A nanobody and the ThiS family protein of Acinetobacter: substitutions at the interface

The target is a ThiS family protein from Acinetobacter, and the binder is a nanobody.
Target sequence: MAEIKIKIETYGVIERHLPKDLILSCIENGLVAEILKQISDRYPDSLKSLDRCACAIGDEIISRHQKLSKDCTLVLLSPVAGG
Starting nanobody sequence: QVQLQESGGGLVQAGGSLRLSCAVSGIISSVDDHYWYRQAPGKQRELVAIIISGGRAIYADSAKGRFTISRDNTKNTVYLQMDNLKPEDTAVYYCNALIRDTDYWGQGTQVTVSS

Structure prediction before any mutation:
Amino acid sequence: MAEIKIKIETYGVIERHLPKDLILSCIENGLVAEILKQISDRYPDSLKSLDRCACAIGDEIISRHQKLSKDCTLVLLSPVAGG
Amino acid sequence: QVQLQESGGGLVQAGGSLRLSCAVSGIISSVDDHYWYRQAPGKQRELVAIIISGGRAIYADSAKGRFTISRDNTKNTVYLQMDNLKPEDTAVYYCNALIRDTDYWGQGTQVTVSS
Repeated sequence: MAEIKIKIETYGVIERHLPKDLILSCIENGLVAEILKQISDRYPDSLKSLDRCACAIGDEIISRHQKLSKDCTLVLLSPVAGG
Repeated sequence: QVQLQESGGGLVQAGGSLRLSCAVSGIISSVDDHYWYRQAPGKQRELVAIIISGGRAIYADSAKGRFTISRDNTKNTVYLQMDNLKPEDTAVYYCNALIRDTDYWGQGTQVTVSS
């Protein structure tokens, strides 16, 4: 089990900072937070939006501390009212 | 200008249901995304449900299976159907809409679930 593909979908403000059809690779069981760091490293203008966005897989909001174990679509949704 | 007005909150017994509405007025374009948040006393505001363009719904773990977000574009209104309510659902519920990259917020509606 080497790498998994993560397709990025965006909704809201973050759409204007990231390309459509963005696909990333990570090692199996990588954290959502690590995927977000890869994105912000490539697209620095997205950093503020990424810090505020909600993350989801399927129809469920997920934590940035969650590990990704298989190919999936990671949905990034902004705005998010932080606590 | 754009205004959001929540309604449908109130007092309900555990196991009961409420339907919240968020009416959007003053709009000159379609609403892109709608969000429902809630904030209990002494807690941080948390995201409960999202409906995005195309009608896809996304839920927090605490809401999945009990709450349903929906949208009626002919009335510019978003709903949160809340079933099997629990005391921990007690909070002020806020709707939020993204319209042409601008966030708009309602003033909130109180939901109180008693045992």
The structures and binding effects described here are all computed predictions; none has been measured. Residues are numbered sequentially along each chain, not by an antibody numbering scheme.

The first step is the substitution S53R, in CDR2 of the nanobody. If it is made, the nanobody is predicted to bind the target better, and R53 is carried forward into the parent sequence. The original S53 makes no lasting contact with the target. R53 lies against the target's Y11 and forms a salt bridge with the target's E15. The likely reason is charge: a short, neutral side chain gives way to a long, positive one that can reach an acidic residue.

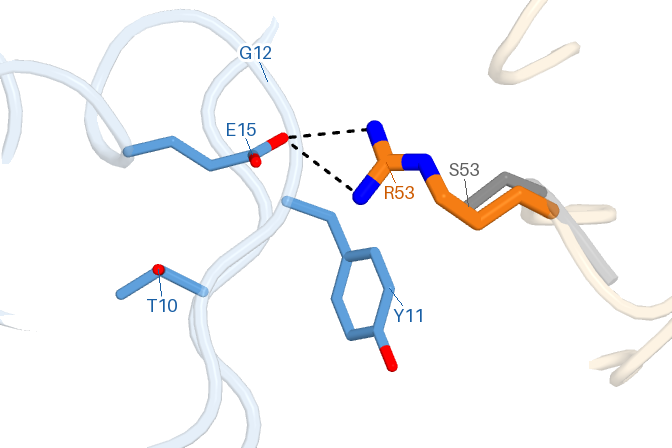
Close-up of S53R, with the old side chain in gray, the new one in orange and the target's T10, Y11, G12 and E15 in blue. The close-ups each come from a single predicted structure, whose polar contacts are dashed; some don't hold up in repeat predictions, and the text doesn't count them.

The next step is Y35K, in CDR1. If it is applied to the binder, binding is predicted to go down, so Y35 stays. In the parent sequence, Y35 rests against the target's P79, in a loop. K35 loses that contact and only grazes the target's S78. Elsewhere, the binder's Y37 gains a contact with the target's V80, while R53 loses Y11 and L98 loses the target's G12. A plausible reason is that a flexible, charged lysine is a poor substitute for an aromatic ring beside a proline.

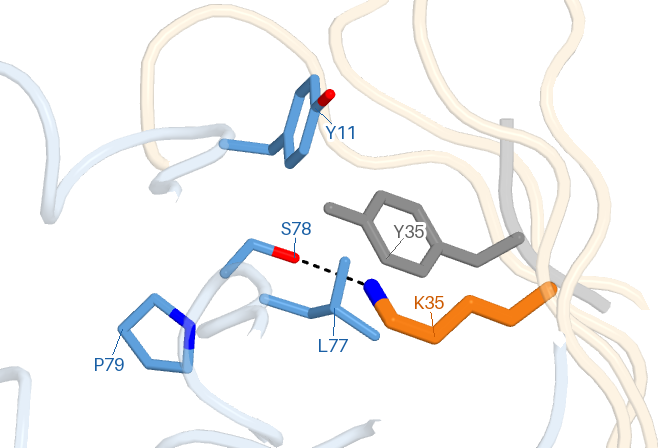
Close-up of Y35K, with the target's Y11, L77, S78 and P79.

The third step is D103Q, in CDR3. The predicted effect on the binder's hold on the target is neither tighter nor looser, and D103 is kept. D103 touches the target's V80, whereas Q103 touches the neighboring P79. R53 again loses Y11 and L98 again loses G12, the same two losses seen with Y35K, yet here they come with no predicted penalty. One modest contact replaces another, which may be why removing the negative charge changes so little.

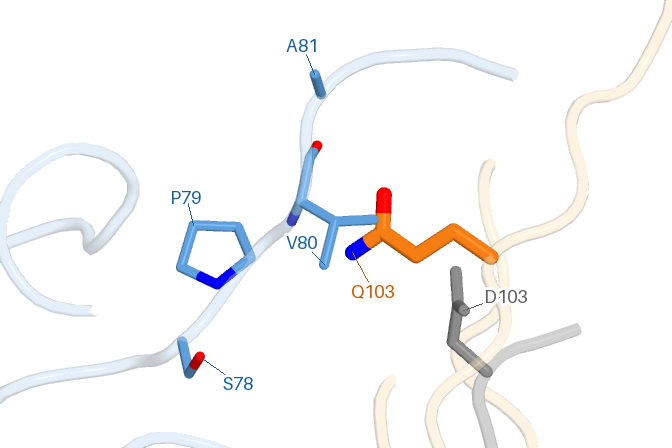
Close-up of D103Q, with the target's S78, P79, V80 and A81.

The fourth step is I58V, in CDR2. The affinity of this variant probably sinks below that of the parent sequence, and I58 remains. I58 contacts the target's A56, D59, E60 and L77, a patch where strand residues meet a loop. V58 still reaches D59, E60 and L77 and adds the target's I61, but it loses A56. The probable reason is size: valine is one carbon shorter than isoleucine and has less greasy surface to bury.

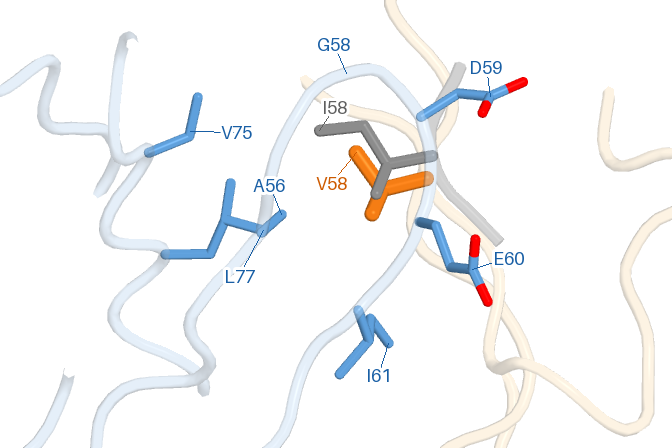
Close-up of I58V, with the target's A56, G58, D59, E60, I61, V75 and L77.

The fifth step returns to CDR2 with R53N. For binding to the target, this substitution is predicted to be detrimental, and R53 is retained. R53 contacts the target's Y11 and holds a salt bridge with the target's E15; N53 makes no lasting contact at all. The binder's W105 gains a contact with the target's V80, which evidently does not compensate in the prediction. Asparagine is polar but uncharged and shorter than arginine, so it probably cannot replace the attraction to E15.

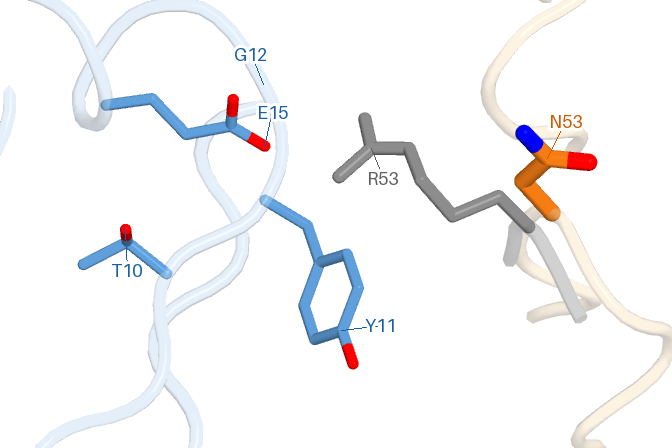
Close-up of R53N, with the target's T10, Y11, G12 and E15.

The sixth step makes two substitutions together, D33M in CDR1 and D103Y in CDR3. The predicted direction for binding is upward, and by a large margin, so both enter the parent sequence. D33 has only marginal contact with the target's Y11 and G12, while M33 lies against Y11 and L77, both strand residues. D103 touches the target's V80; Y103 instead contacts P79 and A81, and its side chain hydrogen-bonds to the backbone of A81. Around them, the side chain of Y35 gains a hydrogen bond to the backbone of P79 but loses its packing there, I50 loses the target's I61, and R53 loses Y11. Exchanging two acidic side chains for larger, less polar ones plausibly suits this surface, but the step cannot say how much each contributes.

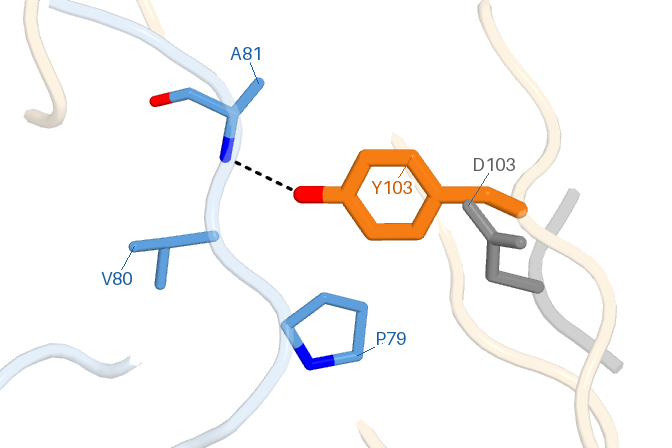
Close-up of D103Y, with the target's P79, V80 and A81.

The seventh step is I58F, in CDR2. If this substitution is made, the binder is predicted to bind the target better, and F58 is carried forward. I58 contacts the target's A56, D59, E60, I61 and L77. F58 keeps all of these except E60 and adds V75, another strand residue. The binder's I50 regains the target's I61, while I52 loses L77. The likely reason is again hydrophobic size: the larger ring covers more of a mostly nonpolar patch, in keeping with the predicted loss when this side chain is shortened to valine.

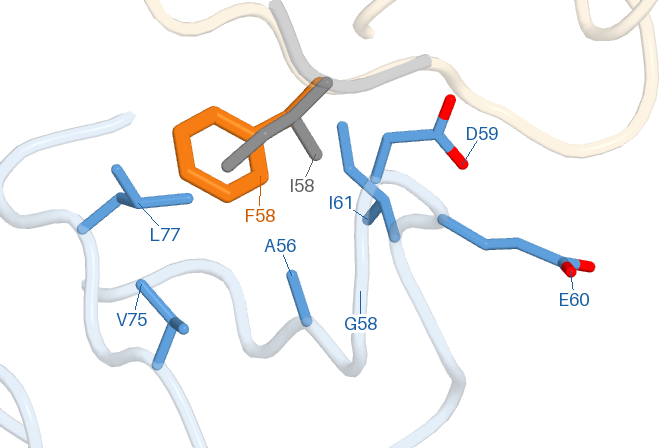
Close-up of I58F, with the target's A56, G58, D59, E60, I61, V75 and L77.

The eighth step is S29A, in CDR1. If it is applied to the binder, binding is predicted to stay about level, and S29 stays. Neither serine nor alanine makes a lasting contact with the target at this position. The only change noted is that the binder's K64, in the framework, no longer packs against the target's D59. A small side chain that does not meet the target is replaced by another, so little effect is to be expected.

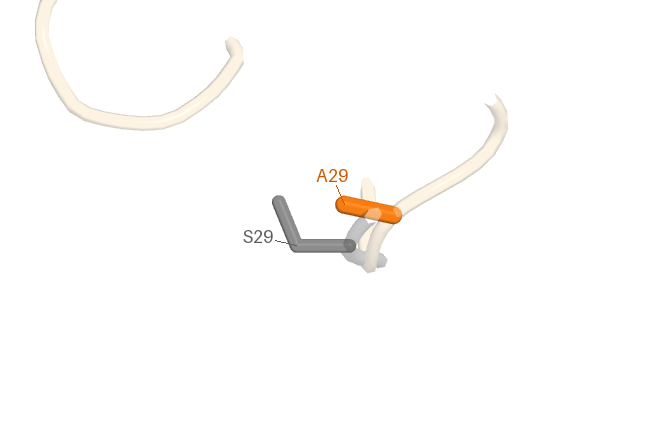
Close-up of S29A, where no target residue is close enough to be drawn.

The ninth step is I99V, in CDR3. The predicted hold on the target is neither tighter nor looser, and I99 is kept. Both side chains lack lasting contact with the target, and no other contact is seen to shift. Isoleucine and valine are also close relatives, both nonpolar and branched, so the neutral prediction is unsurprising.

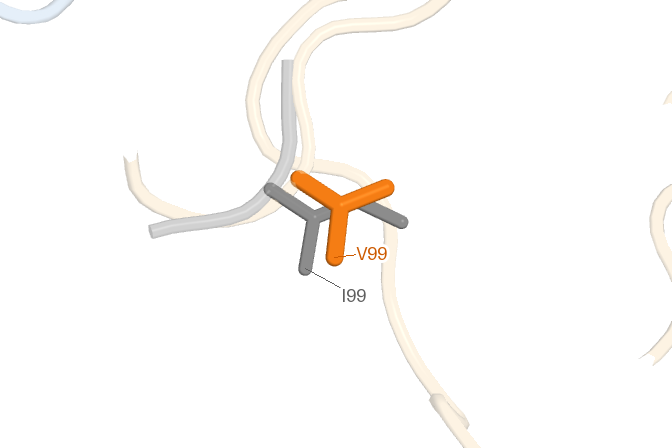
Close-up of I99V, where no target residue is close enough to be drawn.

The tenth step is I50Y, in CDR2. The affinity of this variant probably sinks far below that of the parent sequence, so I50 remains. I50 lies against the target's I61 and L77; Y50 keeps L77 but loses I61. The disturbance spreads: M33 loses L77, L98 loses the target's P79, and K64 loses its packing on D59. Y103 gains a contact with the target's V13 and a side-chain hydrogen bond to the backbone of S78, but these do not rescue the prediction. A bulkier side chain with a polar hydroxyl probably fits poorly where a compact, nonpolar one had been buried.

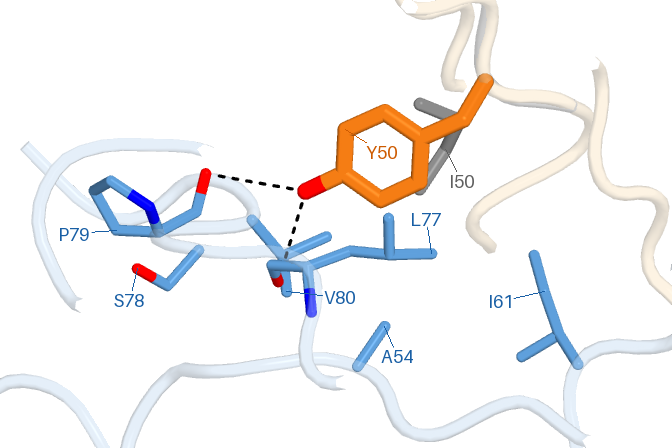
Close-up of I50Y, with the target's A54, I61, L77, S78, P79 and V80.

The eleventh step is Y103E, in CDR3. For binding to the target, it is predicted to be close to neutral, and Y103 is retained. In the parent sequence, Y103 contacts the target's P79 and V80, and its side chain hydrogen-bonds to the backbone of both. E103 keeps only the contact with P79, but forms a salt bridge with the target's R52, a helix residue. The new attraction between opposite charges may roughly offset the lost tyrosine contacts.

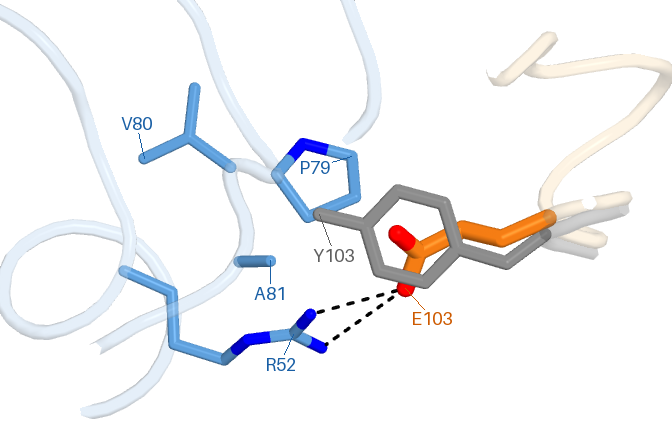
Close-up of Y103E, with the target's R52, P79, V80 and A81.

The twelfth step is R56Q, in CDR2. The predicted direction for binding is neither up nor down, and R56 stays. R56 forms a salt bridge with the target's E9, and its side chain hydrogen-bonds to the backbone of the target's G58. Q56 has only slight contact with Y11 and G58, and Y103 loses its hydrogen bond to the backbone of V80. Losing a salt bridge would ordinarily be expected to cost something, and the contacts do not explain why it does not here.

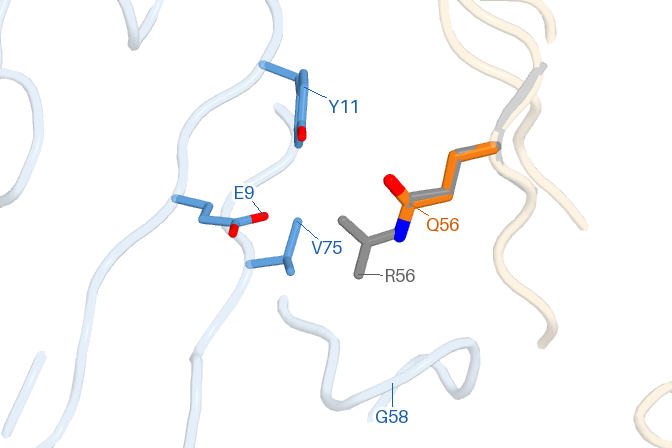
Close-up of R56Q, with the target's E9, Y11, G58 and V75.

The thirteenth step combines L98F and I99V, neighbors in CDR3. If both are made, the binder is predicted to bind the target about equally well, and neither is adopted. L98 touches the target's P79, while F98 touches P79 and also V13, a helix residue. Position 99 again makes no lasting contact. Y103 gains a contact with the target's A81 but loses its hydrogen bond to the backbone of P79. The extra reach of phenylalanine may be balanced by that loss, although the pair does not isolate either substitution.

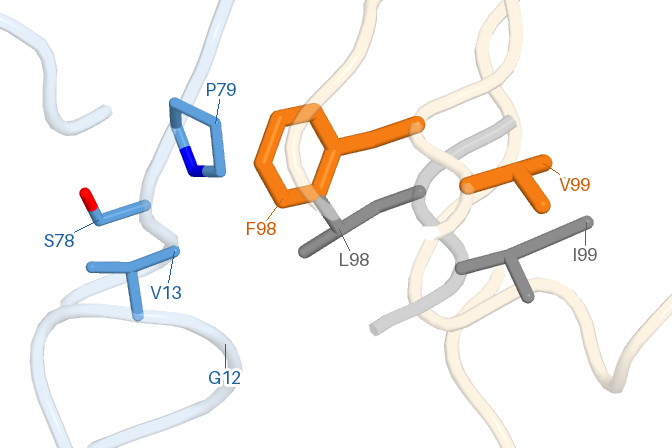
Close-up of L98F and I99V, with the target's G12, V13, S78 and P79.

The fourteenth step is Y103V, in CDR3. If it is applied to the binder, binding is predicted to stay about flat, and Y103 is kept. The tyrosine's packing on the target's P79 and V80 and its hydrogen bonds to their backbone disappear, leaving V103 with slight contact at P79. Meanwhile K64 gains a salt bridge with the target's E60 and loses its packing on D59. The new salt bridge might compensate, but the contacts do not settle the matter.

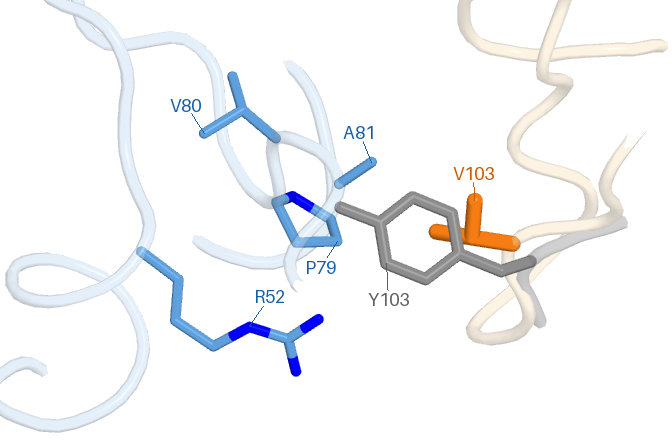
Close-up of Y103V, with the target's R52, P79, V80 and A81.

The fifteenth step pairs S29A in CDR1 with I52S in CDR2. The predicted hold on the target is neither tighter nor looser, and the parent sequence is unchanged. Position 29 remains without lasting contact. I52 touches the target's Y11, and the smaller, polar S52 still does. F58 also gains a contact with Y11, which may help make up for the nonpolar surface lost at position 52.

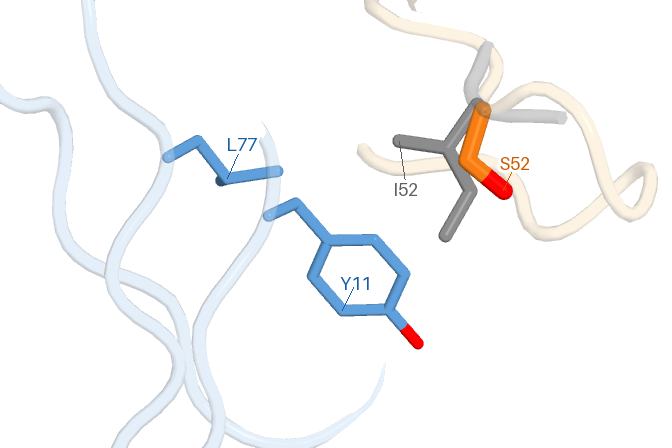
Close-up of I52S, with the target's Y11 and L77.

The sixteenth step is F58H, in CDR2. The affinity of this variant probably sinks below that of the parent sequence, and F58 remains. F58 contacts the target's A56, D59, I61, V75 and L77. H58 keeps all but D59, and its side chain gains a hydrogen bond to the backbone of G58. K64 exchanges its salt bridge with D59 for one with E60 and loses its packing on D59. Histidine is aromatic but smaller and more polar than phenylalanine, so it probably suits this largely nonpolar patch less well.

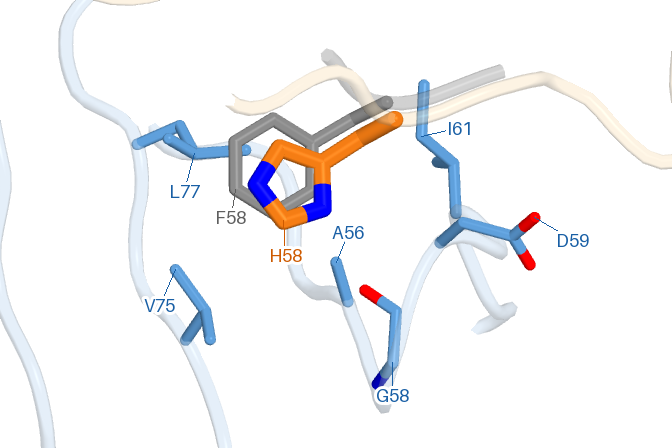
Close-up of F58H, with the target's A56, G58, D59, I61, V75 and L77.

The seventeenth step is I52P, in CDR2. For binding to the target, it is predicted to be about neutral, and I52 is retained. Both I52 and P52 contact the target's Y11, and F58 gains a contact with Y11 as well. Since the local contact survives and both side chains are nonpolar, a small effect is reasonable.

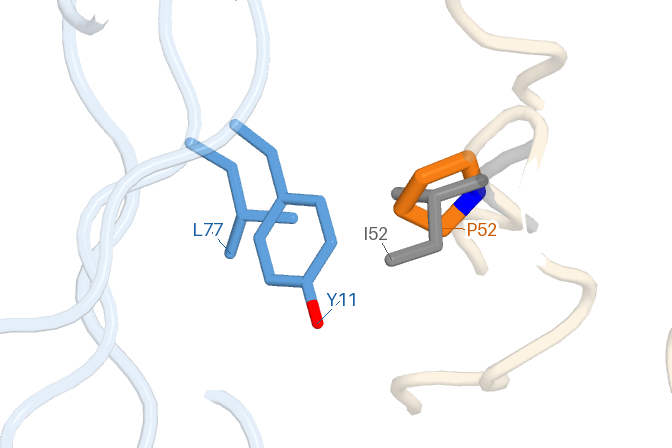
Close-up of I52P, with the target's Y11 and L77.

The overall best is therefore the parent sequence as it stood after I58F. It carries D33M, S53R, I58F and D103Y, and is predicted to bind far better than the starting design.
Final nanobody sequence: QVQLQESGGGLVQAGGSLRLSCAVSGIISSVDMHYWYRQAPGKQRELVAIIIRGGRAFYADSAKGRFTISRDNTKNTVYLQMDNLKPEDTAVYYCNALIRDTYYWGQGTQVTVSS

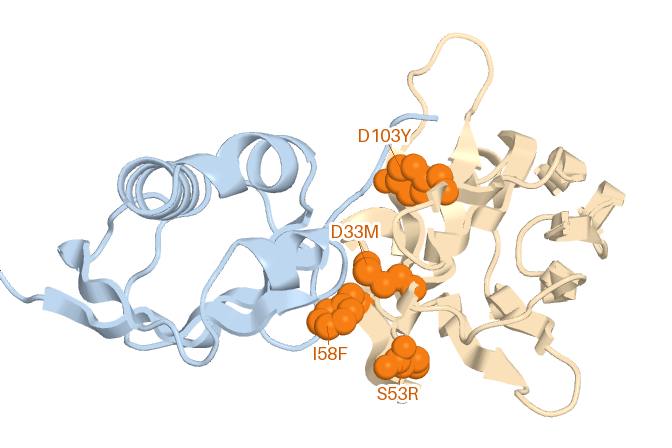
The whole final complex, with the target in pale blue, the binder in pale orange and the side chains that differ from the start shown as orange spheres.

Taken together, the predictions favor a binder that presents nonpolar side chains to the target's Y11, I61, V75 and L77, with a positive charge near E15. Position 58 carries much of this: it wants a large, nonpolar side chain, with phenylalanine favored over isoleucine and isoleucine over valine, while histidine falls short of phenylalanine. Position 50 favors isoleucine against I61 and L77, and tyrosine there is the substitution to avoid most. Position 53 favors arginine, since both serine and asparagine fare worse. Position 35 favors tyrosine beside P79 over lysine, the only alternative tried.

Methionine at position 33 is promising against Y11 and L77, but it arrived together with D103Y and was never tested alone. Position 103 itself looks tolerant: aspartate and glutamine are predicted to be about equal in one background, as are tyrosine, glutamate and valine in a later one. That hints that M33 supplies much of the shared gain, without proving it. Positions 52 and 56 also tolerate the changes tried, despite their contacts, and positions 29 and 99 make no lasting contact to lose. The binder's Y37, L47, Y59, K64 and D101 touch the target too, but none was varied, so their importance remains open. So does that of the binder's D61, which sits near the target's E60 with the same negative charge.